A nanobody against a putative viral excise protein

The starting design is a nanobody that rests its three binding loops, the CDRs, against a largely helical patch of a putative excise protein from a viral metagenome.

Target: MGTDRKNWKIIKASSERNLKLFQVAECIGMTAPTFNRSINGKRPFTIDEKRSLSKLFRIPQKKLFAADNENE

Starting nanobody: QVQLQESGGGLVQAGDSLRLSCAASGRSIEDLIMGWFRQAPGKEREFVAASFNSNRYADSVKGRFTISRNNAKNTVYLQMNSLKPEDTAVYYCVAVEDPLLFLSIRPENVDYWGQGTQVTVSS

Modelled complex:
């Protein structure tokens, strides 16, 4: 499947902050399996989950979940 | 600048419950990690609980203590059930500005400390 099915901006933000994805899930109150399904594009993040990730990374929600992150 | 004021401490018997409150001023707690540390006589300050987008607890209090917050009142709470003599300590409300520290809060990376409230649990 293509790279546009993965949330690469979240993966990048996690890596830059030396956090593994299961740690990010723990910080925002998600189970690791559910978080991984969202990262892999199999389940959309909810509005509350997007807000929590934006707060955690201090990245505006619009920037963090923008569809065209390869042109940035 | 954030100022934190604890209340609700006291002397209780083993098995009793207490609820601590921490009123914050100077800044909204909505985007802060809020938490509690405690210090028994002659010991180091130890982590008790923290609240951000989820809640964390020290193993020694898990299942007995519950952290909660009310952002509208700028207040965080610690409900302490089934208290034991080893819970005797000064309890400090804390705030941490950097959300990346949520899983690794230590006394050295706490930004704001309250004055503390004494909790004494007699057997």

Numbering is sequential along each chain, with no antibody scheme. In CDR1, E30 and D31 form salt bridges with target K55. In CDR2, F52, N53 and S54 meet target residues 26 to 28, S52, K55 and L56. CDR3 reaches target R17, Q23, E26, C27, L56 and R58.

All structures and binding effects here are computed, and none has been tested experimentally. Each trial edits the nanobody and is compared with the parent, the best design so far.

What happens with S to F at position 54, P to I at 99 and L to Y at 103? The variant is expected to be a much weaker binder. In the parent, S54 hydrogen-bonds to the backbone of target E26 and C27, P99 lies against target L56 and R58, and L103 covers target Q23, E26 and C27. The larger replacements may crowd these sites, but no reliable complex emerges to show it.

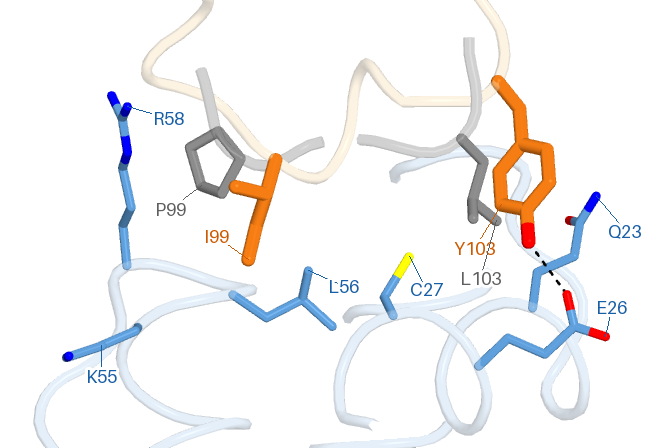
L to Y at 103 and P to I at 99 near target Q23, E26, C27, L56 and R58, with old side chains gray, new ones orange and the target blue. Only one of the repeated predictions is pictured each time, with dashes for its possible hydrogen bonds; the text goes by what most predictions agree on, which may be fewer bonds.

How do F to V at position 52 and D to N at 98 fare? The calculation strongly disfavors them and finds no dependable pose. Valine offers less surface than the ring that rests on target K55 and L56, while D98 only grazes target R58. Their separate effects are unknown.

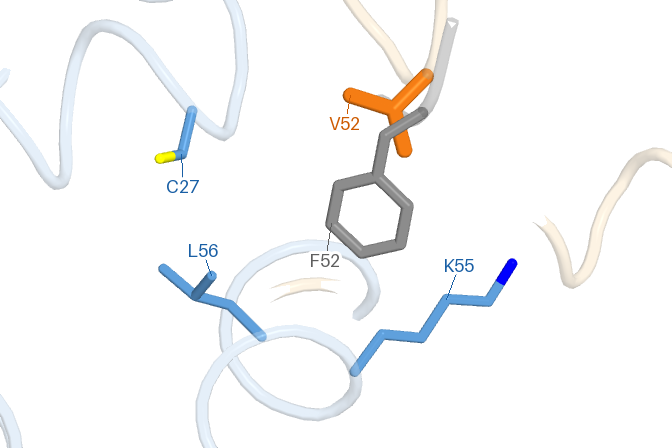
F to V at 52, with target C27, K55 and L56.

What about N to D at position 53, P to V at 99 and L to F at 103? This set underperforms badly in silico, leaving the placement uncertain. N53 contacts target I28 and hydrogen-bonds to target S52. Aspartate cannot donate hydrogen bonds as asparagine does, though either CDR3 edit could also be responsible.

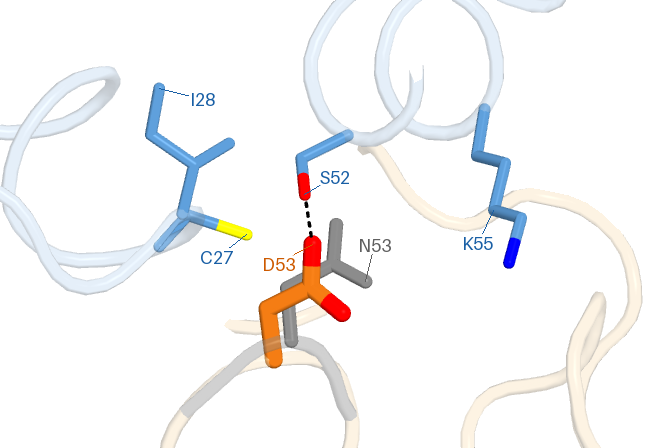
N to D at 53, with target C27, I28, S52 and K55.

What does L to Y at position 100 do alone? It is predicted to weaken binding sharply. L100 fits against target R17 and L56, whereas the tyrosine variant has no credible pose. A long, rigid ring with a polar tip may not fit the same space.

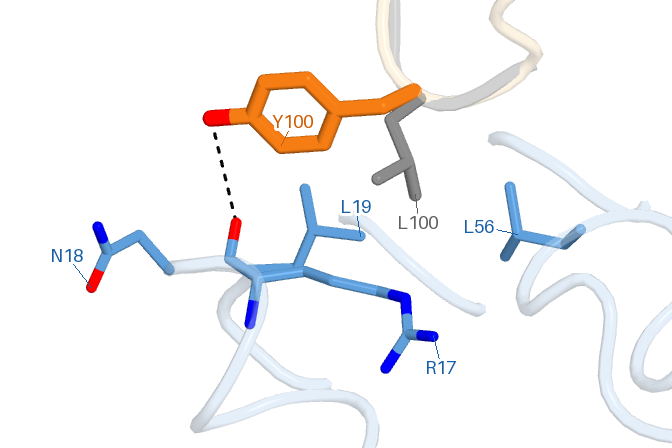
L to Y at 100, with target R17, L19 and L56.

How does the design respond to F to Y at position 52 and P to W at 99? A far weaker binder is expected, with no clear docking. Both original residues touch target L56. One edit adds a hydroxyl and the other replaces a compact ring with a bulky one, so either could disturb that contact.

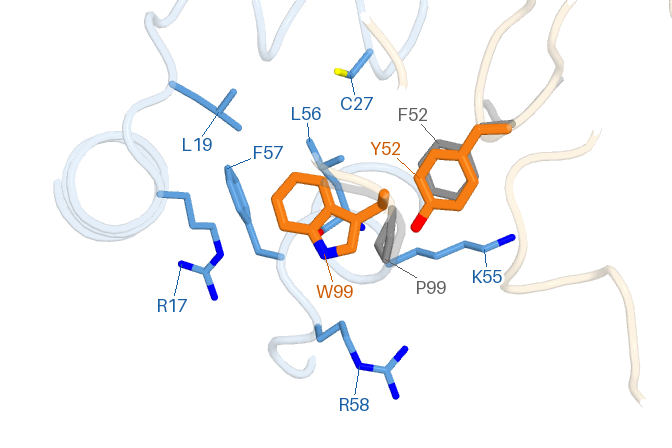
P to W at 99 and F to Y at 52, with target K55, L56 and R58.

What follows from E to D at position 30, S to F at 54 and D to S at 98? The combination is heavily disfavored by the calculation. Aspartate shortens the reach toward target K55, and phenylalanine puts bulk beside the backbone of target E26 and C27. Without a trustworthy pose, these remain possible causes only.

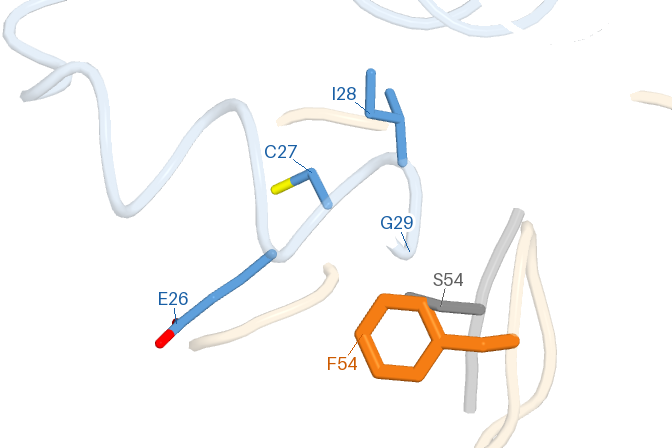
S to F at 54, with target E26, C27, I28 and G29.

And N to Y at position 53 with L to H at 103? In silico, the pair greatly underperforms and has no settled pose. Tyrosine needs more room beside target I28 and S52, while histidine makes the contact with target C27 more polar. Either might be costly.

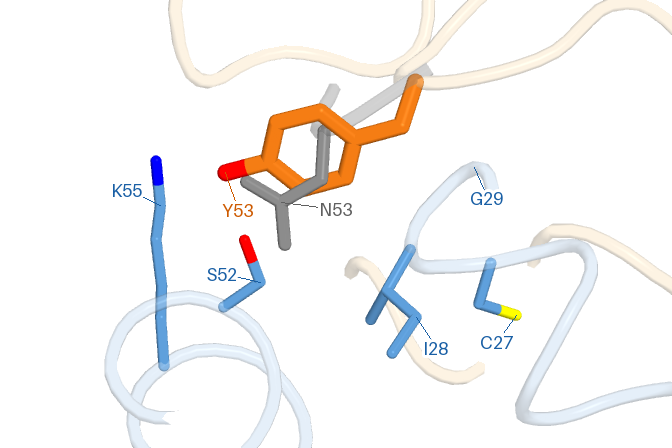
N to Y at 53, with target C27, I28 and S52.

What comes of N to Q at position 53, D to P at 98 and L to I at 103? Binding is predicted to weaken greatly, and the arrangement is unresolved. The edits extend the amide that bonds to target S52, constrain the CDR3 backbone and shift a branch beside target C27, so no single cause stands out.

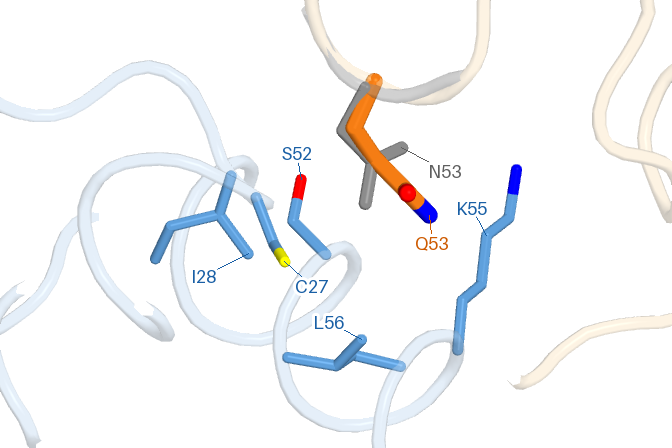
N to Q at 53, laid onto the parent's pose, with target I28, S52 and K55.

Where do E to Q at position 30, F to G at 52 and D to W at 98 lead? They are expected to make a much weaker binder, again without a reliable complex. Target K55 loses both an acidic partner and a neighboring ring, and the effect of tryptophan near target R58 cannot be separated from these losses.

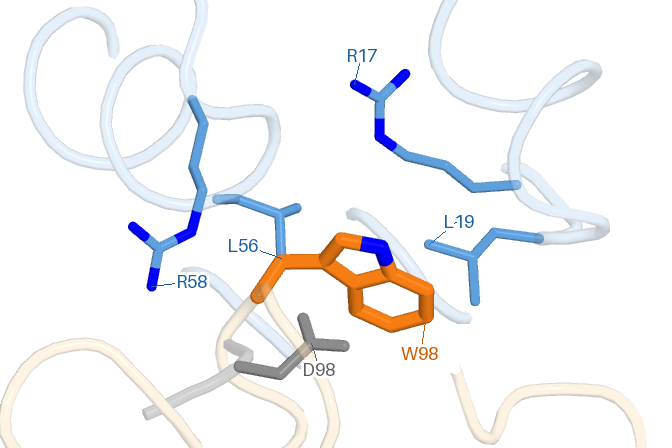
D to W at 98, with target R17, L19, L56 and R58.

Does F to Y at position 102 matter? The calculation rates it about level with the parent. Both rings lie on target C27, so the hydroxyl appears tolerated without adding anything. The starting design remains the parent.

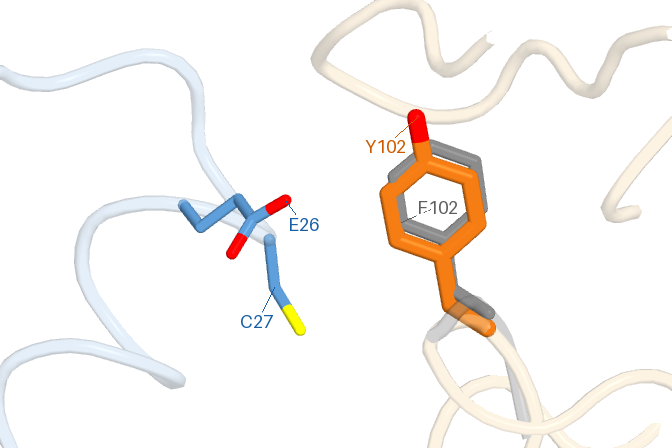
F to Y at 102, with target E26 and C27.

What is the effect of S to A at position 54? It is predicted to strengthen binding, and this variant becomes the parent. Alanine gives up serine's hydrogen bonding and only brushes target residues 26 to 29. The salt bridge from D31 to target K55 and the bond from N53 to the target S52 side chain also disappear. These contacts do not explain the gain.

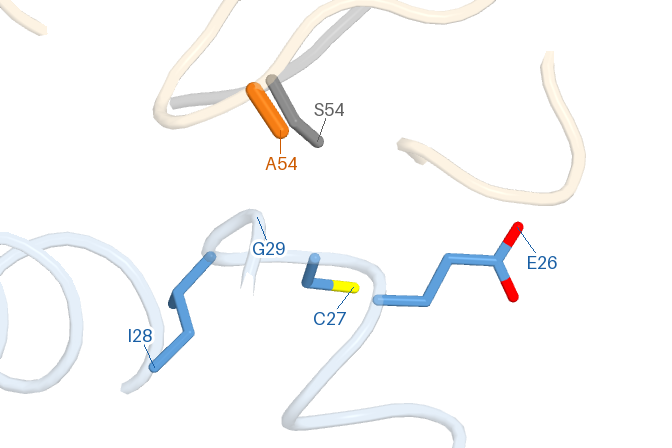
S to A at 54, with target E26, C27, I28 and G29.

How do N to T at position 53 and E to D at 97 compare? Together they outperform the parent in silico and are carried forward. T53 stays against target I28 and S52, but its hydrogen bond goes to the backbone of target C27 instead of S52. D97 keeps a backbone hydrogen bond to target R58 and adds a salt bridge. Target L56 gains contact with F52 and loses it with L100. Either edit could supply the benefit.

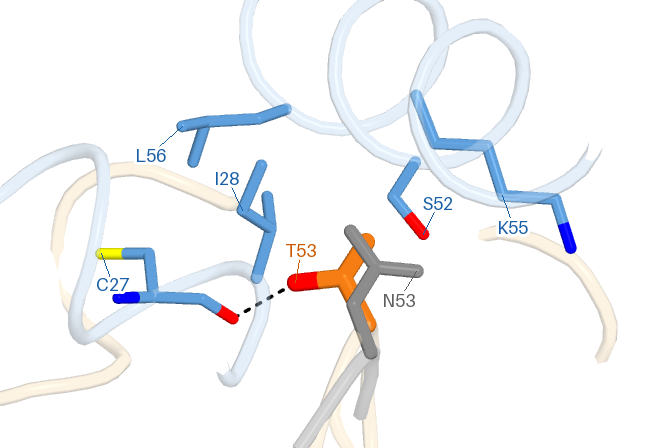
N to T at 53, with target C27, I28 and S52.

What about P to T at position 99 with L to F at 103? The calculation disfavors this pair by a wide margin and cannot place it reliably. Threonine removes proline's constraint beside target L56 and R58, and phenylalanine adds bulk over target Q23, E26 and C27. Both may contribute.

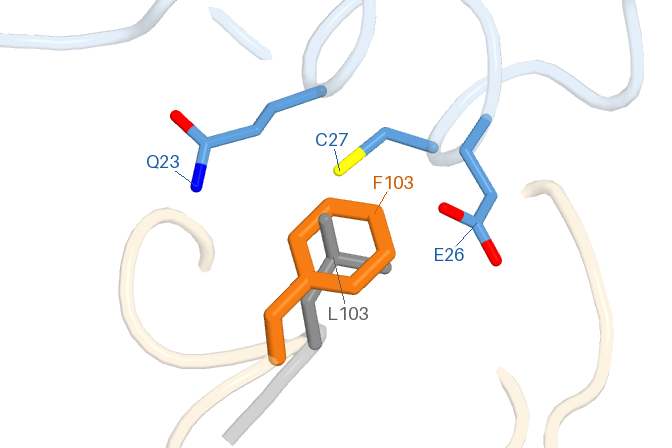
L to F at 103, with target Q23, E26 and C27.

What results from T to L at position 53, D back to E at 97 and D to N at 98? This variant is expected to be a stronger binder and becomes the parent. L53 gives up the hydrogen bond to target C27 but spans target I28, S52, K55 and L56. Position 97 loses its salt bridge to target R58, which N98 only skims. L100 regains target L56, F52 withdraws from target K55 and L56, and E30 loses a backbone hydrogen bond to target K55. Leucine's broader nonpolar contact plausibly helps, though it is not tested alone.

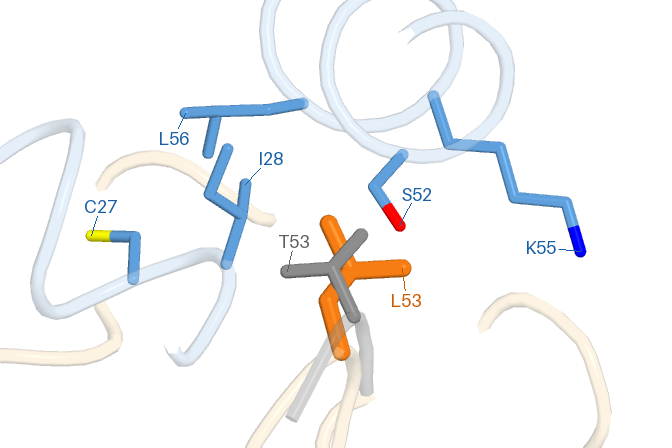
T to L at 53, with target I28, S52, K55 and L56.

How do F to W at position 102 and N to D at 109 perform? They underperform severely in silico, with no convincing pose. N109 has no stable contact with the target, so suspicion falls on the larger ring at target C27, although the new charge could affect the loop.

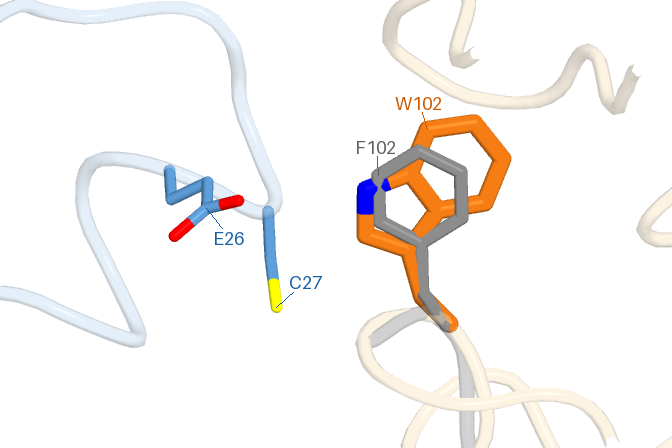
F to W at 102, with target E26 and C27.

What does P to L at position 99 do by itself? It is predicted to weaken binding greatly. Proline sits against target L56 and R58, whereas leucine makes only glancing contact with them and target K55. L53 also loses target K55 and L56, while E30 and F52 gain contacts with target K55. Proline may hold CDR3 in a shape that seats the whole interface.

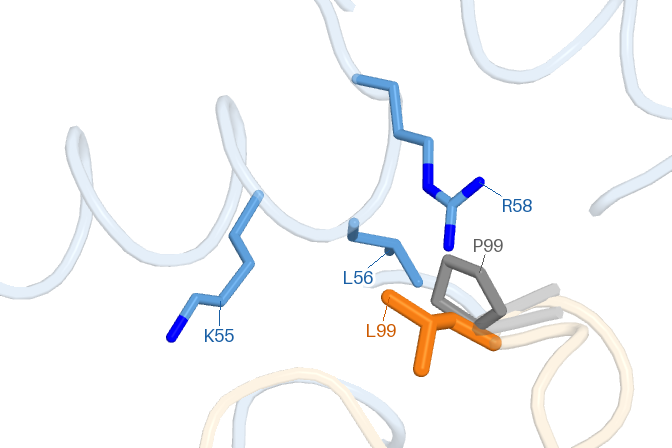
P to L at 99, with target K55, L56 and R58.

And L to T at position 53 with L to K at 100? The pair is strongly disfavored by the calculation. T53 keeps leucine's neighbors and hydrogen-bonds to the backbone of target C27. K100 loses target L56 and brings a positive charge against target R17. E30 trades its salt bridge to target K55 for a backbone hydrogen bond, F52 returns to target K55, and nanobody R27 approaches the like-charged target R58. Since T53 appears in an earlier parent, lysine is the likelier liability.

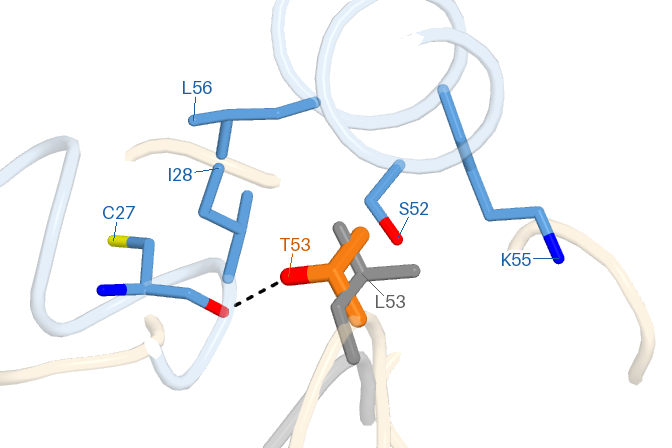
L to T at 53, with target C27, I28, S52, K55 and L56.

The best design overall carries N to L at position 53, S to A at 54 and D to N at 98. It is expected to be a much stronger binder than the start, and its interface is modeled with confidence.

Final nanobody: QVQLQESGGGLVQAGDSLRLSCAASGRSIEDLIMGWFRQAPGKEREFVAASFLANRYADSVKGRFTISRNNAKNTVYLQMNSLKPEDTAVYYCVAVENPLLFLSIRPENVDYWGQGTQVTVSS

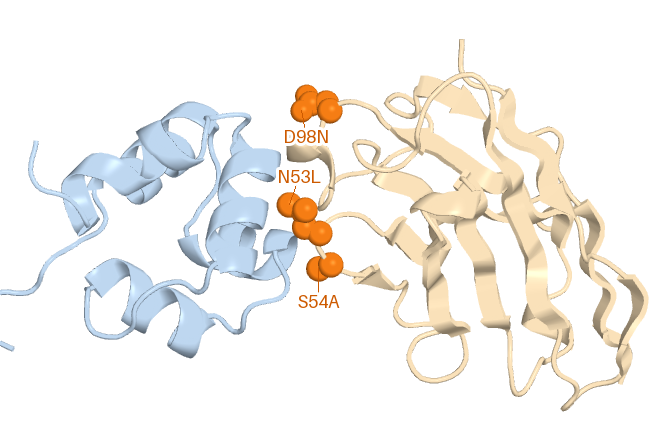
The whole final complex, with the target pale blue, the nanobody pale orange and side chains that differ from the start as orange spheres.

The predictions favor compact, nonpolar side chains around target L56: leucine at nanobody position 53, proline at 99 and leucine at 100. They prefer alanine to serine at 54. Target C27 accepts phenylalanine or tyrosine at 102, with leucine at 103 covering it and target Q23 and E26. The polar anchors retained are E30's salt bridge to target K55 and the backbone hydrogen bond from 97 to target R58.

The clearest edits to avoid are leucine at 99 and tyrosine at 100, each disfavored alone. Lysine at 100, tryptophan at 102, phenylalanine at 54 and replacements at 30, 52 or 103 warrant caution, but are tested only in combinations. Throughout, the predictions appear to favor a good fit over added bulk or extra hydrogen bonds.